# Editing an antibody Fv against a DUF4926 protein

The antibody covered a face of β-strands and loops on a DUF4926 domain-containing protein from Pseudomonadota, where glutamates lay among exposed hydrophobic side chains. All structures and binding effects here were computed, not measured, and may be mistaken.

Target: MSAMKENDTFQLSRPVEAELIGEHTAVTLPTGTTVAVVLVFGDPTSPEAYEIEAYLPETDRYALATIAARDI

Starting Fv: VH: QVQLVQSGAEVKKPGASVKVSCKASGYSFGGRLINWMRQAPGQGLEWMGWIEPSGGIKKYADKFQGRVTFTLDTSISTAYMELSRLRSDDTAVYYCARLIYGRRDFRSYWGQGTLVTVSS VL: DVVMTQSPLSLPVTLGQPASISCRSSQSLVNSGGINALHWYLQKPGQSPQLLIYKASNRASGVPDRFSGSGSGTDFTLKISRVEAEDVGVYYCMQIRYTPYTFGQGTKLEIK

Modelled complex:
Amino acid sequence: MSAMKENDTFQLSRPVEAELIGEHTAVTLPTGTTVAVVLVFGDPTSPEAYEIEAYLPETDRYALATIAARDI
Amino acid sequence: QVQLVQSGAEVKKPGASVKVSCKASGYSFGGRLINWMRQAPGQGLEWMGWIEPSGGIKKYADKFQGRVTFTLDTSISTAYMELSRLRSDDTAVYYCARLIYGRRDFRSYWGQGTLVTVSS
Amino acid sequence: DVVMTQSPLSLPVTLGQPASISCRSSQSLVNSGGINALHWYLQKPGQSPQLLIYKASNRASGVPDRFSGSGSGTDFTLKISRVEAEDVGVYYCMQIRYTPYTFGQGTKLEIK
């Protein structure tokens, strides 16, 4: 049971396409990026996907992405 | 400027299938859920499910399980909803939408709607 | 399934007067991160739904400040401080805490 909750953090195991907050610009989050879970999709005891957030220090911006629970 | 543009109205007979397209432009197609809703004439809104474009993960509302299929063509930033074995009570306007989910997410966009009429 | 109950279902209002719409959910909509997963939409005649309020209390971009949302958990309220003619339509609350996502029945606002 590896269900994550809002505010949990983890490192990406692969690159993830994301969107910069405040813009509609795509950005790729590289493998190893630390992300925070900001929303759980589906049943909280058996989530299907998560919305994740990453801080990008080089631009002082945040990015959002959706990732399947099975990809964590 | 972000847009979700849907295919045109359709008239179908009972037992047929319909496939509605939803073309995204003005933002990156990957990484965000596309939701599908419908609204029968004079009635409220009903959620049908979502598809996640980057991973291809799908969730269907139980009511539509077995009759609805969500697919993607990422090369043209387009999502599809196909509803099979149509009945007259499937007559509705069908919408695709990007909804608001997280704490820093504040944008939502809906397609213009696609009227599907099912009549003999 | 989470049941969303709106009140009233029909809301005739004199132009320039306040209006208030209640939305009650059968389960708490607060997630583990403290966010109320409740949105308000307006569907004007012949149009797609448009977002008014997200996460219970945040006005969407371009929405006039006469619209406000409040509430938490299971009880939510949308208020219009002074109704204008352009506010006519059907108002829906929507929860996105639990699948299937569900809407209230709608509140039809009319100018009397």

Numbering is sequential along each chain. Antibody residues are marked heavy or light; all others belong to the target.

## Heavy Ile57 to leucine, heavy Gly102 to serine

The first candidate had leucine in place of heavy Ile57, which lay against Ala68 and Arg70, and serine in place of heavy Gly102, whose backbone hydrogen-bonded to Glu51. It scored about level with the parent sequence, which was retained. The leucine met Glu48 and Ala68, and the serine Leu64, apparently an even trade.

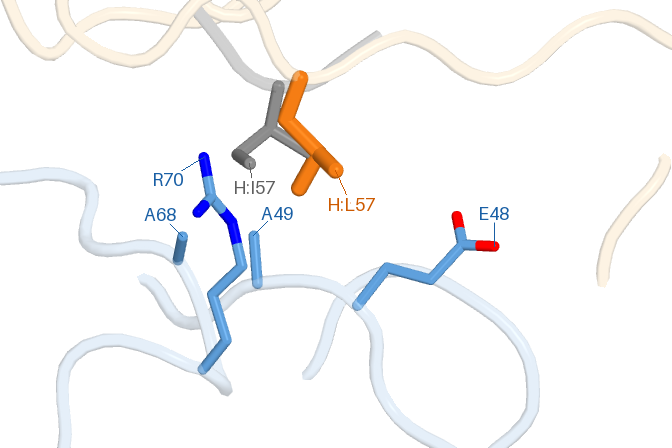
Heavy Ile57 (old, gray) to leucine (new, orange), with target Glu48, Ala68 and Arg70 in blue. Dashes in these pictures mark polar contacts in a single prediction; the description keeps to bonds found in a majority of the models.

## Heavy Gly31 to tyrosine, heavy Gly102 to arginine

Tyrosine went in place of heavy Gly31 and arginine in place of heavy Gly102, whose backbones had bonded to Thr66 and Glu51, respectively. Predicted affinity decreased. No reliable pose emerged, so crowding by the larger side chains was only a guess.

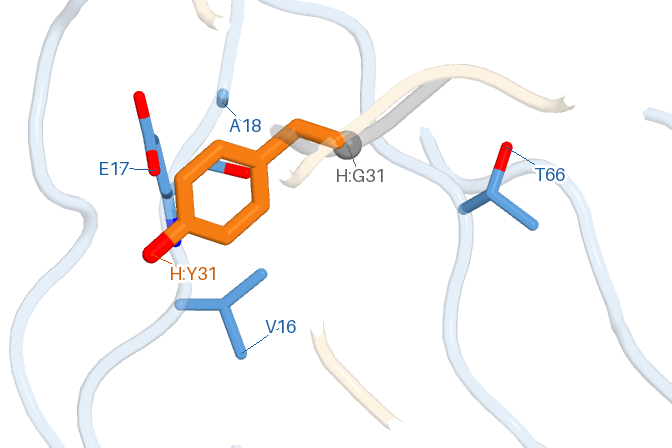
Heavy Gly31 to tyrosine, overlaid on the earlier pose, with Glu17 and Thr66.

## Heavy Tyr101 to lysine, heavy Gly102 to aspartate

Lysine in place of heavy Tyr101, which covered Leu39 and Phe41, accompanied aspartate in place of heavy Gly102, the partner of Glu51. The candidate scored below the parent sequence. Its placement was uncertain, but uncovering hydrophobic surface or bringing acids together could have hurt.

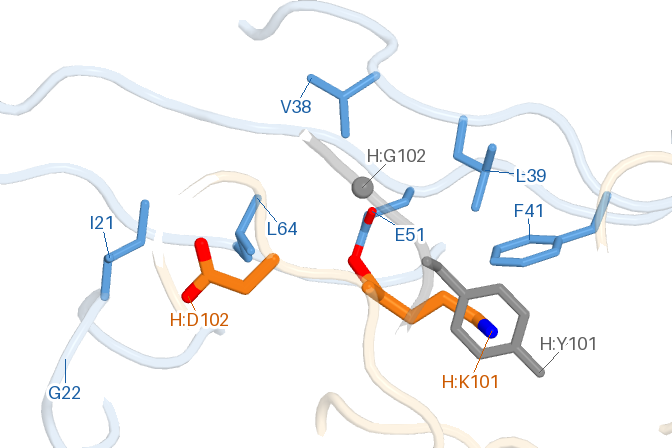
Heavy Tyr101 to lysine and heavy Gly102 to aspartate, with Leu39, Phe41 and Glu51.

## Heavy Ile57 to tyrosine, heavy Arg104 to serine

Next came tyrosine in place of heavy Ile57, beside Ala68 and Arg70, and serine in place of heavy Arg104, which touched Ile21 and Tyr62 and salt-bridged Glu53. The modelled interface deteriorated. Without a dependable pose, losing the arginine's reach remained just one possible cause.

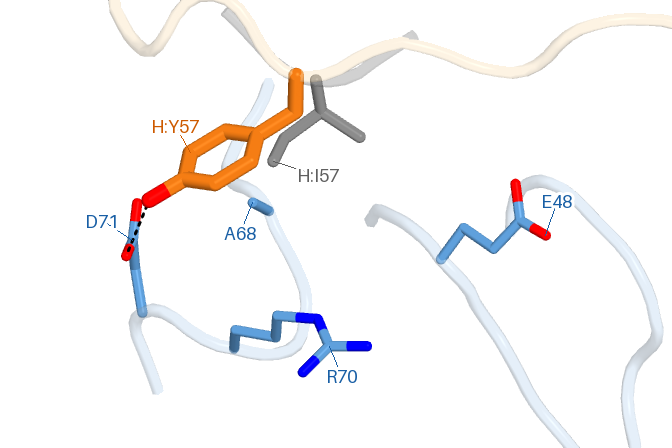
Heavy Ile57 to tyrosine, with Ala68 and Arg70.

## Heavy Arg32 to tyrosine, light Gly33 to lysine

Heavy Arg32 formed a salt bridge with Glu51, while light Gly33 grazed Glu6 and Asn7. With tyrosine and lysine in their respective places, predicted affinity decreased. The geometry was unresolved, though removing the charge pair plausibly contributed.

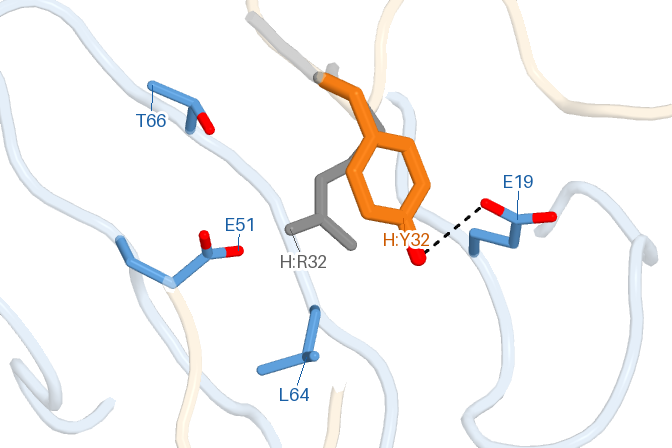
Heavy Arg32 to tyrosine, with Glu19 and Glu51.

## Heavy Asp105 to valine, heavy Phe106 to glutamine

Valine went in place of heavy Asp105, which touched Leu64 near the like-charged Glu51, and glutamine in place of heavy Phe106, which rested on Gly22. Predicted affinity was essentially unchanged, and neither edit was kept. The valine found Ile21 and the glutamine no lasting partner, so lost contacts may have offset any relief from repulsion.

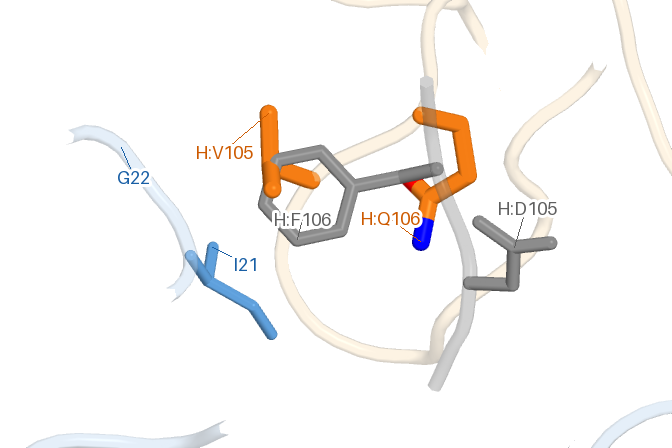
Heavy Asp105 to valine and heavy Phe106 to glutamine, with Ile21 and Gly22, the old binder overlaid on the new pose.

## Heavy Glu52 to glutamine, light Tyr101 to isoleucine

This candidate carried glutamine in place of heavy Glu52, which leaned on Thr66, and isoleucine in place of light Tyr101, which brushed Phe41. The modelled interface improved, making this the parent sequence.

The glutamine hydrogen-bonded to the Thr66 backbone, while the isoleucine made no persistent contact. Heavy Trp50 gained Phe41, although heavy Gly31 and heavy Gly102 lost their backbone bonds. An amide can donate a hydrogen bond where a carboxylate cannot, a plausible explanation, but neither edit was tested alone.

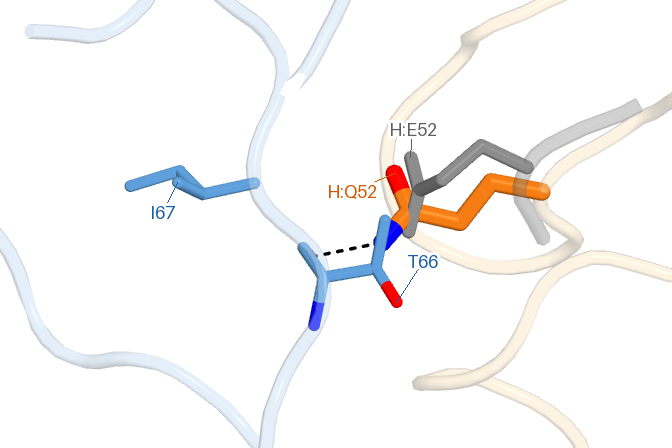
Heavy Glu52 to glutamine, with Thr66 and Ile67.

## Heavy Ser54 to proline, light Arg97 to lysine

Proline in place of heavy Ser54, which had no stable partner, came with lysine in place of light Arg97, which touched Pro44. Predicted affinity decreased sharply. No trustworthy pose was available to distinguish a proline-distorted loop from lost packing.

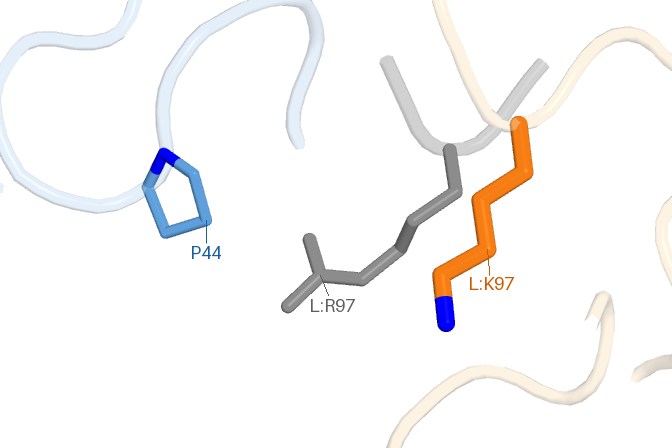
Light Arg97 to lysine, with Pro44.

## Heavy Gly102 to serine, light Ile101 to tryptophan

Serine went in place of heavy Gly102, now skimming Val38 and Leu64, and tryptophan in place of the disengaged light Ile101. The candidate scored above the parent sequence and replaced it.

The serine met Leu64, the tryptophan Phe41, and light Ile96 reached Leu39, while heavy Arg104 lost its bridge to Glu53. The large indole probably covered hydrophobic surface beyond isoleucine's reach, though the serine may also have contributed.

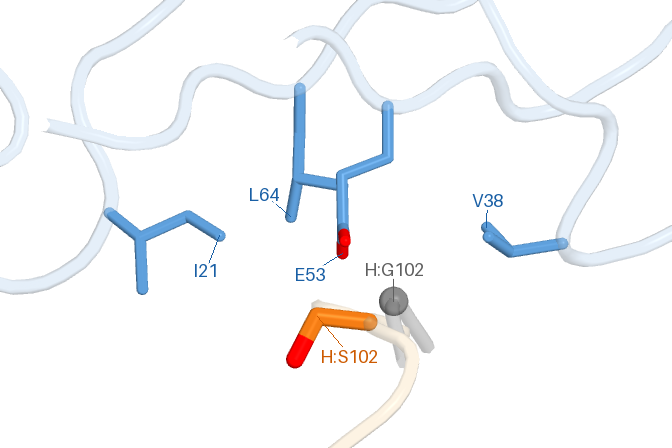
Heavy Gly102 to serine, with Val38 and Leu64.

## Heavy Gly55 to lysine, light Tyr98 to valine

The backbone of heavy Gly55 bonded to Arg70, and light Tyr98 lay against Pro44. With lysine and valine in their respective places, the modelled interface deteriorated badly. Yet the lysine salt-bridged Asp71 and the valine still touched Pro44, so the contacts did not explain the drop.

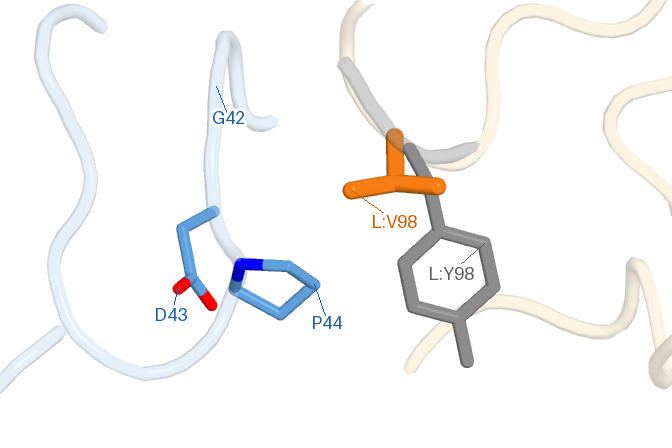
Light Tyr98 to valine, with Gly42, Asp43 and Pro44.

## Heavy Ser28 to threonine, heavy Ile100 to aspartate

Threonine went in place of heavy Ser28, against Ala26, and aspartate in place of heavy Ile100, which scarcely reached Glu19, His24 and Leu64. Predicted affinity increased, and both edits entered the parent sequence.

The threonine kept Ala26; the aspartate touched Leu64 but sat near the like-charged Glu19. The benefit may have been indirect, since heavy Arg32 gained a hydrogen bond to Thr66 and heavy Ile57 settled against Thr66 and Ile67.

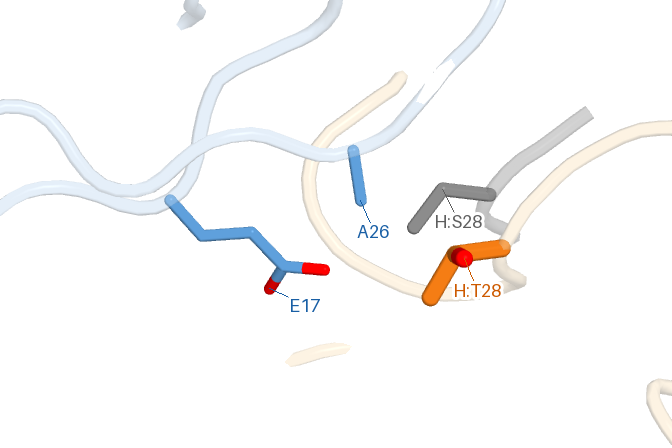
Heavy Ser28 to threonine, with Glu17 and Ala26.

## Heavy Gly26 to phenylalanine, heavy Ile57 to leucine

Phenylalanine in place of heavy Gly26, which grazed His24, accompanied leucine in place of heavy Ile57, now spanning Ala49, Thr66, Ile67 and Ala68. This scored below the parent sequence. The phenylalanine added no packing, and the leucine kept only Ala68. Isoleucine's branching perhaps mattered more than in the first candidate, now that it fitted more snugly.

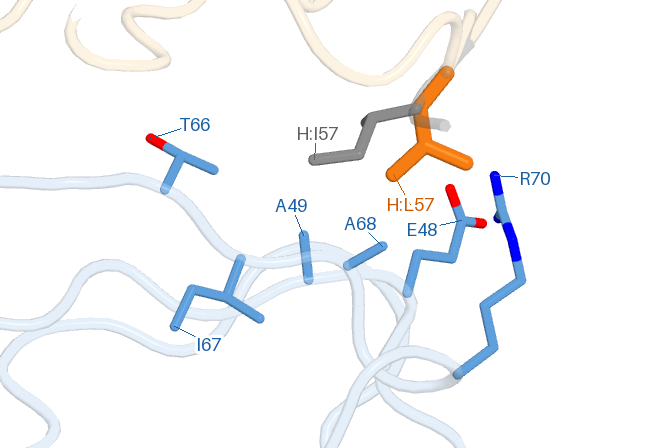
Heavy Ile57 to leucine, with Ala49, Thr66, Ile67 and Ala68.

## Heavy Gly30 to histidine, heavy Arg32 to methionine

Histidine went in place of heavy Gly30, at the fringe of Glu17, and methionine in place of heavy Arg32, which engaged Glu51, Leu64 and Thr66. The modelled interface deteriorated. The histidine met Glu17 and the methionine Leu64 and Ala65, but this packing probably could not replace the arginine's salt bridge and hydrogen bond.

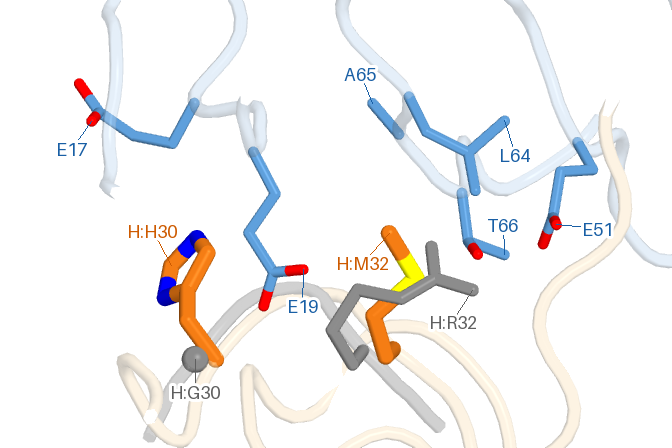
Heavy Arg32 to methionine and heavy Gly30 to histidine, with Glu17, Glu51 and Leu64.

## Heavy Gly31 and heavy Ser102 to isoleucine

Isoleucine went in place of both heavy Gly31, loosely beside Glu17 and Thr66, and heavy Ser102, now only brushing Ile21, Val38, Glu53 and Leu64. Predicted affinity decreased. The first isoleucine reached Glu19 and Ala26, the second Ile21. However, heavy Gln52 lost its Thr66 bond and heavy Arg104 left Tyr62, suggesting that the bulk displaced useful contacts.

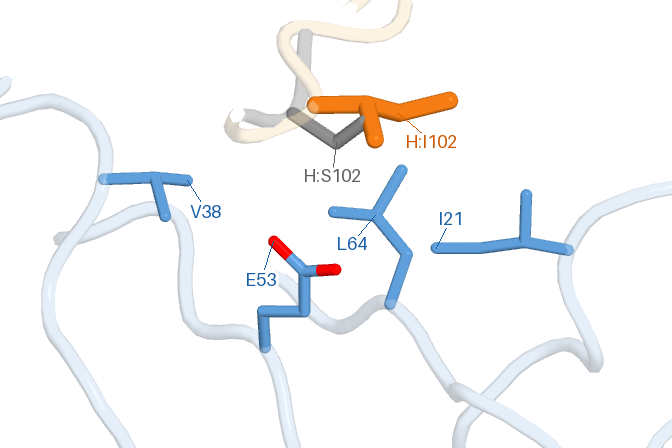
Heavy Ser102 to isoleucine, with Ile21, Val38, Glu53 and Leu64.

## Heavy Thr28 to asparagine, heavy Arg104 to glycine

Asparagine in place of heavy Thr28, on Ala26, came with glycine in place of heavy Arg104, which lay against Tyr62 and hydrogen-bonded to it. The candidate scored far below the parent sequence. The asparagine kept Ala26 and added hydrogen bonds with Ala18 and Glu19, but the glycine merely grazed Ile21, and heavy Ile57 left Thr66 and Ile67. Losing the Tyr62 contact was a likely cause, consistent with the earlier serine edit there.

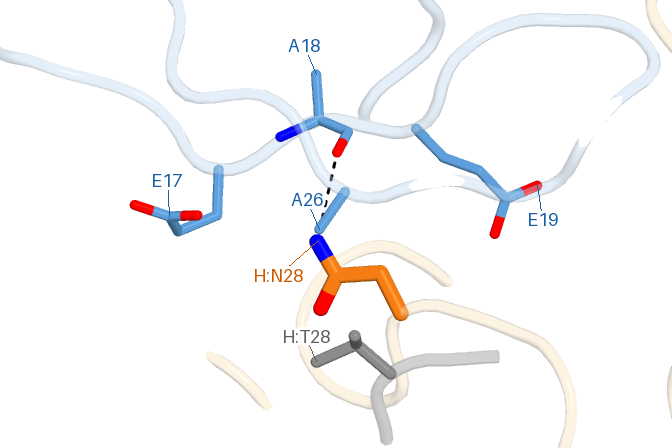
Heavy Thr28 to asparagine, with Ala18, Glu19 and Ala26.

## The resulting design and what the target wants

The best design carried heavy Thr28, heavy Gln52, heavy Asp100, heavy Ser102 and light Trp101. It scored far above the start, with a confidently modelled interface.

Final Fv: VH: QVQLVQSGAEVKKPGASVKVSCKASGYTFGGRLINWMRQAPGQGLEWMGWIQPSGGIKKYADKFQGRVTFTLDTSISTAYMELSRLRSDDTAVYYCARLDYSRRDFRSYWGQGTLVTVSS VL: DVVMTQSPLSLPVTLGQPASISCRSSQSLVNSGGINALHWYLQKPGQSPQLLIYKASNRASGVPDRFSGSGSGTDFTLKISRVEAEDVGVYYCMQIRYTPWTFGQGTKLEIK

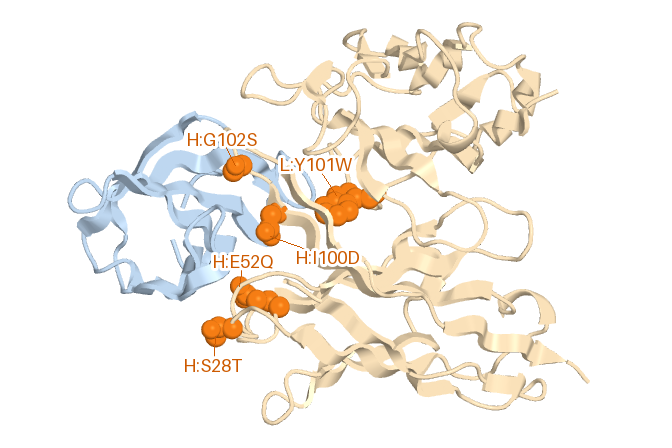
The final complex, with the target pale blue, the antibody pale orange and edited side chains as orange spheres.

Because edits came in pairs, individual preferences remained inferences. The predictions favored aromatic cover for Leu39 and Phe41, from heavy Trp50, heavy Tyr101 and light Trp101. Along the Thr66 strand, they favored an amide at heavy 52 and isoleucine at heavy 57. They also favored arginine at heavy 32, facing Glu51, and at heavy 104, facing Tyr62. Heavy Lys59, heavy Arg98 and heavy Arg103 paired with other glutamates but were never varied.

The predictions argued against removing the arginines at heavy 32 and 104, placing large or charged side chains at heavy 102, or adding bulk at heavy 31. Editing heavy 54 or 55 together with the light-chain partners of Pro44 was strongly disfavored, even when a new salt bridge formed.